Fitting a nanobody to a helical face of toxin RelE2

A helical surface that mixes oily side chains with charged ones poses a chemical problem: a binder has to cover the hydrophobic parts without stripping water from charges it cannot pair. Toxin RelE2 from Pseudomonadota presented such a surface to a 122-residue nanobody.

Target sequence: MTVGIEVIWLPVAIEQLLSIIDHISGDNPVAAVELAQTIRAAADTLTRYPNRYRAGRINGTRELVVKPNYIIVYRVTDRVEILRVRHARRQHL

Starting nanobody: EVQLLESGGGEVQPGGSLRLSCAASGSTVSDYIMSWYRQAPGKQREWVSTINRRGITLYAESVKGRFTISRDNAKNTLYLQMSSLRAEDTAVYYCARFEKSDSGDYYYVSYWGQGTLVTVKP

This is the structural model for those sequences.
Amino acid sequence: MTVGIEVIWLPVAIEQLLSIIDHISGDNPVAAVELAQTIRAAADTLTRYPNRYRAGRINGTRELVVKPNYIIVYRVTDRVEILRVRHARRQHL
Amino acid sequence: EVQLLESGGGEVQPGGSLRLSCAASGSTVSDYIMSWYRQAPGKQREWVSTINRRGITLYAESVKGRFTISRDNAKNTLYLQMSSLRAEDTAVYYCARFEKSDSGDYYYVSYWGQGTLVTVKP
């Protein structure tokens, strides 16, 4: 039985995901598809576990780290809002 | 200069099919990341599907397995083939063209079409 909160992707988060996938697909299209699937599957866990992951650097946000090097930045309201997808190199800021 | 013109919307029964078209002028669809978005009454615009410049397709989970994005380069047209339609698919559908930022760090939607209405009857 699954009772889940709605997950929505804000426009900028979709744009960032598409940019990441486009960049990788030039060299390794299989890896690009796999990464897209991995990031989206990770975001789907937030329907059931919205508060599981660490607090983000910005007040009111949380961060879900996705292997190998990506971070989903999101906010929990009456739903989960995916705000950004970024490379983990900058996770300290 | 760049124009995106959607067509193919209409009323359909649940389980039915429609094909949406987005005819482009002033821009070559195969040179850009192209997407479909939709906006249901009272909801925010949501991403539906994308085809990138190399032909890799991505779909929102709610439409995966039912919708197919494609393009016809000879006609300079983006398509969305929709099947197994449901009431929740009722929305205005928009095509969108992405452009790379000057820094090259990200893509953003540079042009939107006017939209075409899809209504799935209860």
């Amino acid at each position: 039985m699954t009772v889940g909160i709605e997950v929505i992707w804000l426009p900028v988060a979709i744009e960032q995901l598409l940019s990441i996938i486009d960049h990788i697909s030039g060299d390794n299209p299989v890896a690009a598809v796999e990464l897209a699937q991995t990031i989206r599957a990770a975001a789907d866990t937030l329907t059931r576990y919205p508060n599981r992951y660490r607090a983000g650097r910005i007040n009111g946000t949380r961060e879900l780290v996705v292997k190998p090097n990506y971070i989903i930045v999101y906010r929990v309201t009456d739903r989960v809002e995916i705000l950004r997808v970024r490379h983990a190199r900058r996770q300290h800021l | 200069e760049v124009q995106l013109l959607e067509s193919g919307g209409g009323e359909v029964q649940p389980g039915g099919s429609l094909r949406l078209s987005c005819a482009a002028s002033g821009s070559t669809v195969s040179d850009y990341i192209m997407s479909w978005y939709r906006q249901a009454p009272g909801k925010q615009r949501e991403w539906v599907s994308t085809i990138n410049r190399r032909g890799i397709t991505l779909y929102a989970e709610s439409v995966k397995g039912r919708f197919t994005i494609s393009r016809d380069n000879a006609k300079n047209t983006l398509y969305l083939q929709m099947s197994s339609l449901r009431a929740e698919d009722t929305a205005v559908y928009y095509c969108a063209r992405f452009e790379k930022s000057d820094s090259g760090d990200y893509y953003y939607v540079s042009y939107w079409g006017q939209g075409t209405l899809v209504t799935v009857k209860p």

Numbering is sequential along each chain and follows no antibody scheme. All structures and changes in binding were predicted by computation, and none was checked by experiment.

At the start, the nanobody's CDR2 loop lay along target residues from L18 to R40, while CDR3 met target E15, L18, S19 and D22. CDR1 and the framework added further contacts. Each trial edited the working design, meaning the best nanobody so far.

1. F98V + G104A changed CDR3, where F98 rested against target E15 and L18 and G104 had no steady contact. With these edits, binding was predicted to be poorer, and they were dropped. The variant could not be placed reliably on the target. Valine may have been too short to reach target L18, or alanine may have restricted the loop.

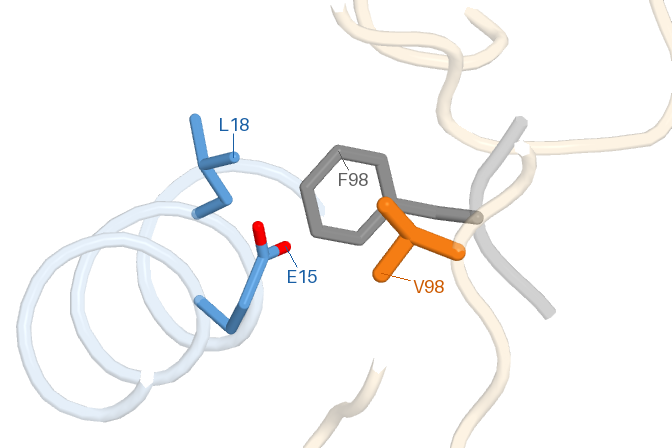
F98V beside target E15 and L18, with the old side chain in gray, the new one in orange and target residues in blue. These views use one predicted model apiece and draw its polar contacts as dashes; the text follows the consensus of the predictions, so the two can differ.

2. F98Y + Y107Q altered the same phenylalanine and a CDR3 tyrosine that lay against target S19 and D22, hydrogen bonding to the latter. The change left predicted affinity about the same and was not kept. Y98 retained target L18 and Q107 retained target S19. Their lost contacts with target E15 and D22 were apparently dispensable, unless opposing effects cancelled.

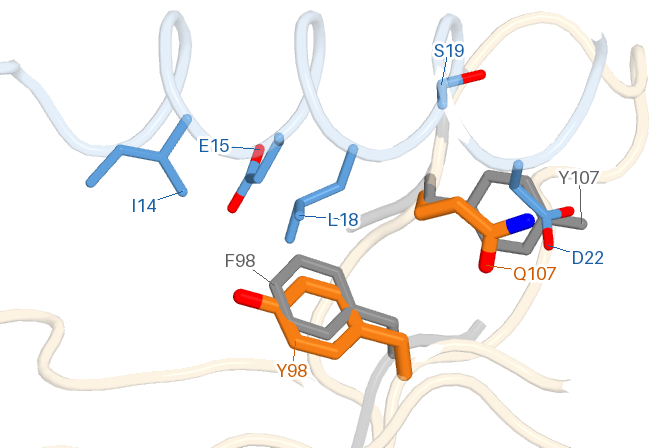
F98Y + Y107Q with target I14, E15, L18, S19 and D22.

3. R53L + Y107F removed the CDR2 charge that formed a salt bridge with target D22 and the tyrosine hydroxyl near that same aspartate. Given these edits, the variant was expected to fall short of the working design, which stayed. No dependable complex emerged. Leaving the carboxylate without its polar partners is a plausible cause.

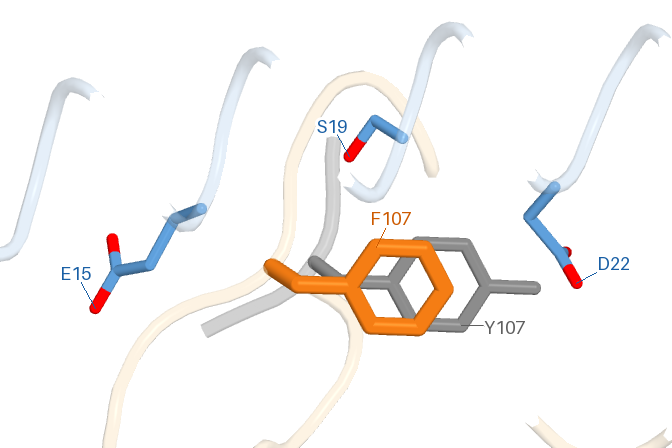
Y107F with target E15, S19 and D22.

4. T50N + Y108W replaced a CDR2 threonine touching target L18 and a CDR3 tyrosine with no lasting contact. In terms of predicted binding, this was a step backward and was discarded. The binding geometry was uncertain. Asparagine lacks threonine's methyl group and may have suited the leucine less well, though the larger tryptophan could also have been responsible.

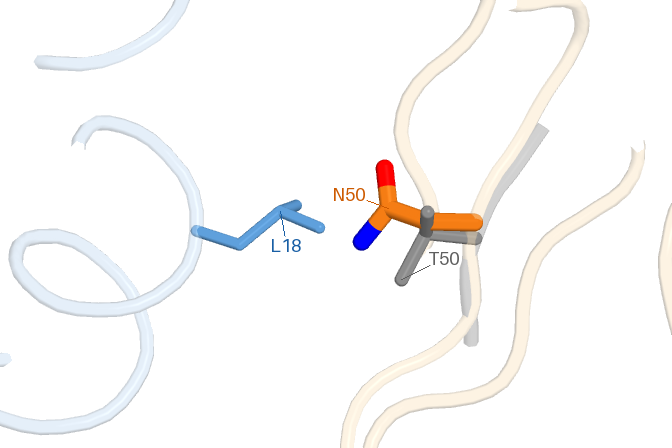
T50N beside target L18.

5. Y107L on its own exchanged the tyrosine over target S19 and D22 for a branched hydrocarbon. With this edit, binding was predicted to be better, and the variant became the working design. L107 gave up the hydrogen bond to target D22 and settled against target L18 and S19. Contact between the two leucines probably outweighed a bond that water could replace.

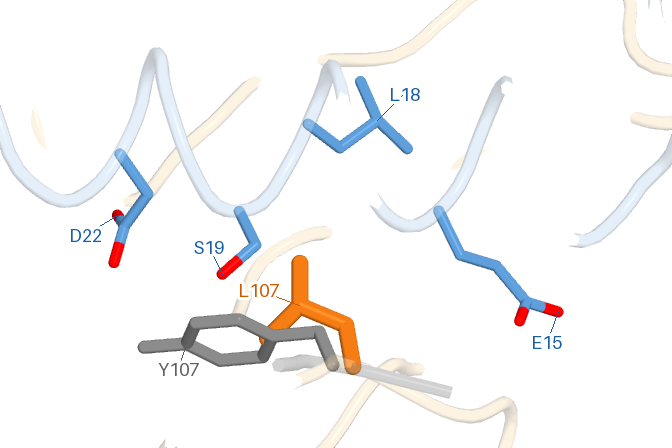
Y107L with target E15, L18, S19 and D22.

6. G104Q + Y106R changed two CDR3 residues that had no consistent contact with the target. The pair increased the nanobody's predicted affinity and was carried forward. Q104 still had no steady partner, and R106 only grazed target E15. Attraction between arginine and glutamate may have helped, but so faint a contact does not fully explain the gain.

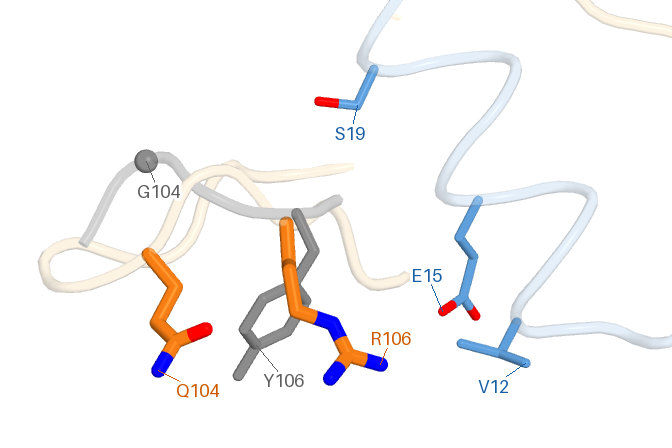
G104Q + Y106R with target V12, E15 and S19.

7. N52P + Y59N edited CDR2, where N52 hydrogen bonded to target S25 and Y59 made a backbone hydrogen bond with target R40. The variant was expected to fall far short of the working design and was set aside. It had no convincing bound arrangement. Proline cannot donate a hydrogen bond and constrains the backbone, so it may have distorted the loop. Losing the ring of Y59 may have added to the damage.

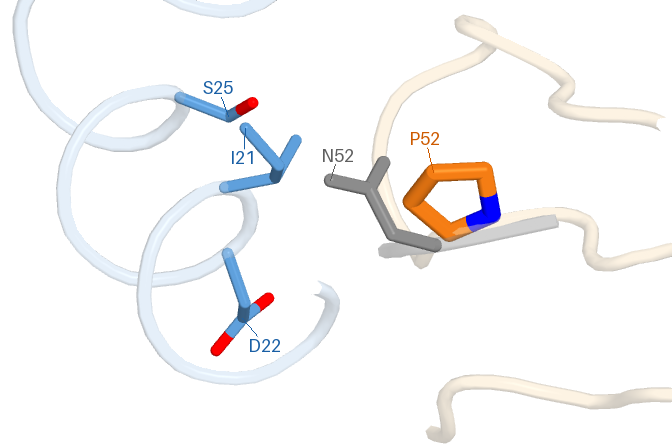
N52P with target I21, D22 and S25.

8. R53L, this time alone, replaced the arginine paired with target D22. For modelled binding, it was a step back, so the arginine stayed. L53 only brushed the aspartate. This single edit pointed to the value of the salt bridge, and suggested that R53L accounted for at least part of the loss in trial 3.

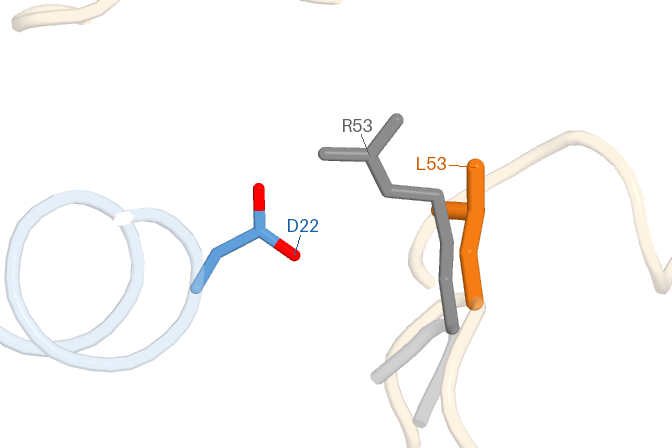
R53L beside target D22.

9. R53W + R54E replaced that arginine and its neighbour, which lay over target S25 and G26 and hydrogen bonded to the glycine's backbone. With both edits, binding was predicted to be far poorer, and neither was kept. No trustworthy placement was found. The likely trouble was removing the salt bridge while adding a negative charge near target D22.

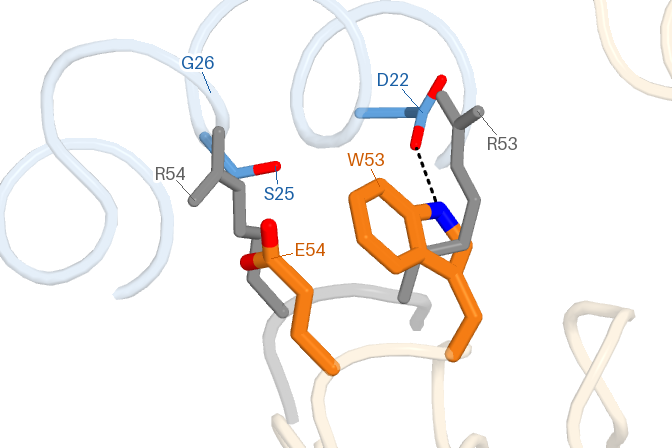
R53W + R54E with target D22, S25 and G26.

10. R54H + I56W changed the arginine over target S25 and G26 and the CDR2 isoleucine nestled against target S25, P29 and V33. The change sharply decreased predicted affinity and was rejected. The complex was too uncertain to show new contacts. Tryptophan may have been too bulky for the isoleucine's niche, although the histidine's share is unknown.

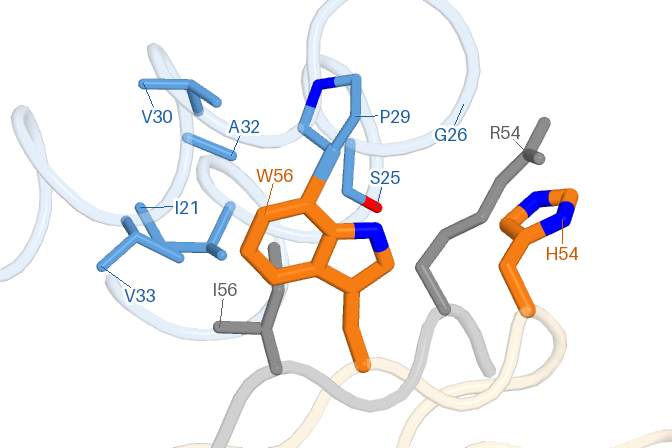
R54H + I56W with target I21, S25, G26, P29, V30, A32 and V33.

11. R54Y + F98R again replaced the arginine at target S25 and G26, along with the phenylalanine on target L18. Given these edits, the variant was expected to surpass the working design, and it took over. Y54 covered target S25 and G26, while R98 leaned on target L18, as arginine's hydrocarbon stem allows. Elsewhere, Q104 gained a backbone hydrogen bond with target S19, D105 a hydrogen bond to target Q16, and R106 contact with target V12. Framework E61 no longer sat near the like charge of target D44. A better-seated CDR3 may explain the gain, but neither edit can be credited alone.

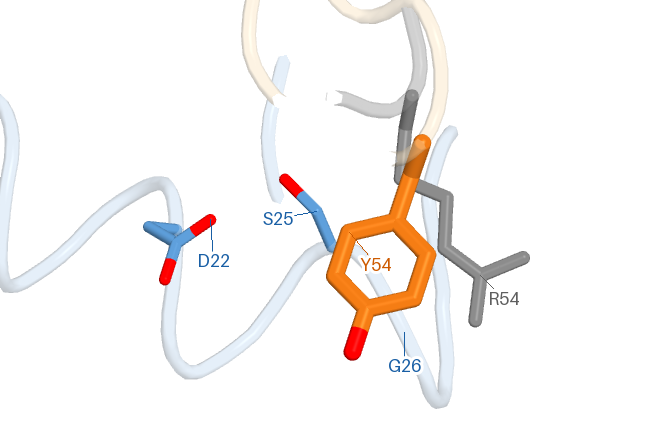
R54Y with target D22, S25 and G26.

12. N52Q + Y54H lengthened the amide bonded to target S25 and shrank the ring over target S25 and G26. In terms of computed binding, this was a setback and was not adopted. H54 kept the tyrosine's contacts, but Q52 lost the hydrogen bond and rested on target D22. New contacts, I56 with target S25 and a salt bridge from K100 to target D22, did not compensate. Asparagine's shorter reach probably suited the serine better.

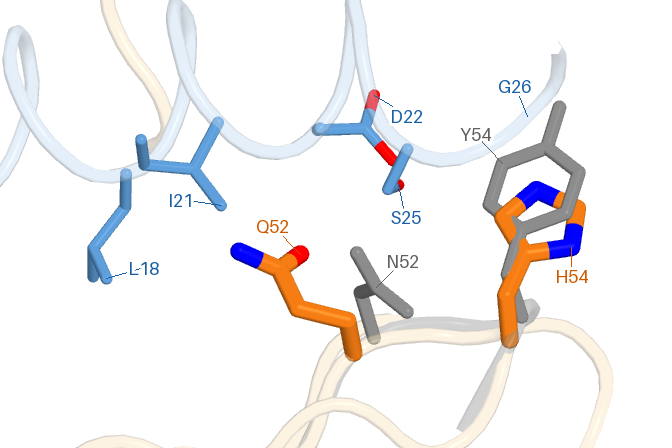
N52Q + Y54H with target L18, I21, D22, S25 and G26.

13. D105Q + R106Y neutralised two CDR3 charges. D105 had hydrogen bonded to target Q16, while R106 lay along target V12, E15 and Q16, by now forming a salt bridge with the glutamate. With these edits, binding was predicted to be poorer, and the working design stood. Y106 touched the same residues without the bridge, and Q105 merely skimmed target E15, Q16 and S19. The lost polar interactions probably mattered more than the salt bridge gained between K100 and target D22.

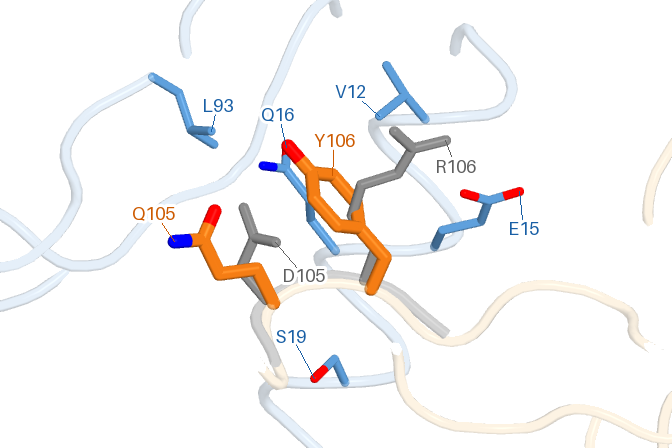
D105Q + R106Y with target V12, E15, Q16, S19 and L93.

14. D31S + I33S put serines into CDR1, where D31 had no stable contact and I33 pressed on target D22. The change raised predicted affinity and entered the working design. S31 remained unengaged and S33 hardly met the aspartate. L58 gained contact with target L18 and L107 with target D22, while R106 left target Q16. Removing a hydrophobic group from beside a carboxylate may have helped, as may removing a negative charge from a binder facing acidic residues.

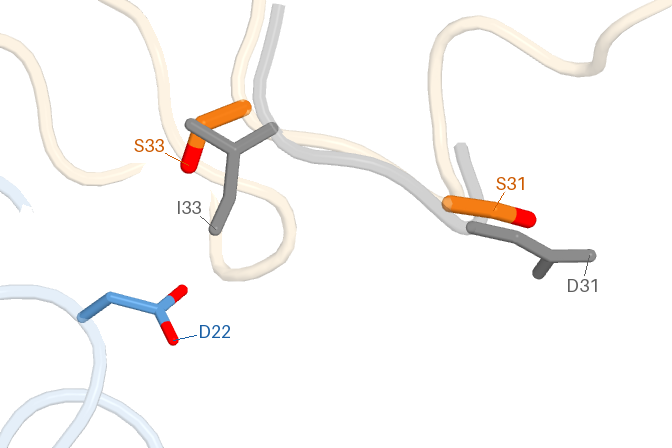
D31S + I33S with target D22.

15. D105L + L107S changed an aspartate that now only skirted target E15, Q16 and S19, and the leucine that covered target L18, S19 and D22 while bonding backbone to backbone with target E15. The variant was expected to trail the working design and was dropped. L105 reached target H23 and H87, and S107 made a backbone hydrogen bond with target S19. S33 and Y37 gained hydrogen bonds to target D22 and E15 respectively, and W47 met target L18. However, Q104 lost its bond to target S19, and R106 left target V12 and E15. CDR3 seemed to have shifted, perhaps for want of its leucine anchor.

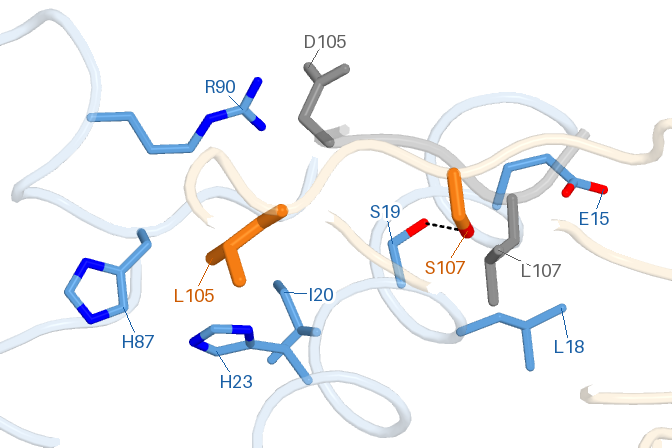
D105L + L107S with target E15, L18, S19, I20, H23, H87 and R90.

16. R98H + Q104H replaced the arginine on target L18 and the glutamine sharing a backbone hydrogen bond with target S19. For predicted binding, this was neither a gain nor a loss, so the working design was retained. Both histidines preserved those contacts, which probably explains the tie, although L58 lost touch with target L18.

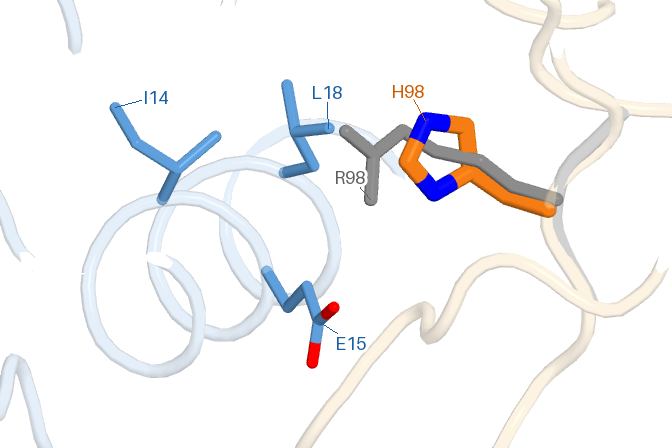
R98H with target I14, E15 and L18.

The best design overall came from trial 14. It carried D31S + I33S + R54Y + F98R + G104Q + Y106R + Y107L and was predicted to bind far better than the start, with a confidently modelled interface.

Final nanobody: EVQLLESGGGEVQPGGSLRLSCAASGSTVSSYSMSWYRQAPGKQREWVSTINRYGITLYAESVKGRFTISRDNAKNTLYLQMSSLRAEDTAVYYCARREKSDSQDRLYVSYWGQGTLVTVKP

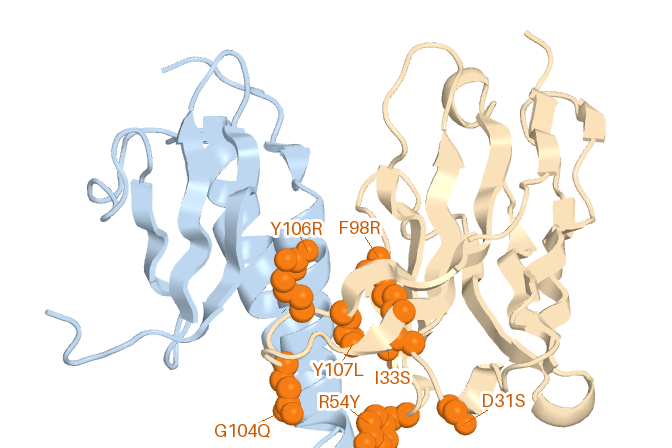
The whole final complex, with the target in pale blue, the binder in pale orange and side chains that differ from the start as orange spheres.

Against this target, the predictions favored hydrophobic cover centred on target L18, supplied by binder T50, L58 and L107. Binder position 98 touched the same leucine and accepted a ring or an arginine. On either side, binder W47 covered target I14, and I56 fitted against target P29 and V33.

Around that core, they favored well-matched polar partners: binder R53 for target D22, R106 for target E15, and the short amide of N52 for target S25. Backbone hydrogen bonds tied binder Y59, Q104 and L107 to target R40, S19 and E15 respectively. Tyrosine at binder position 54 and a small serine at 33 also suited the site, though each arrived with another edit. Binder E61 ended up near target D44 again, leaving a possible repulsion unresolved.

The clearest thing to avoid was losing the charge of binder R53. On the evidence of paired edits, the predictions also disfavored replacing binder N52 or R106, and placing tryptophan at 56, an acid at 54, valine at 98 or serine at 107.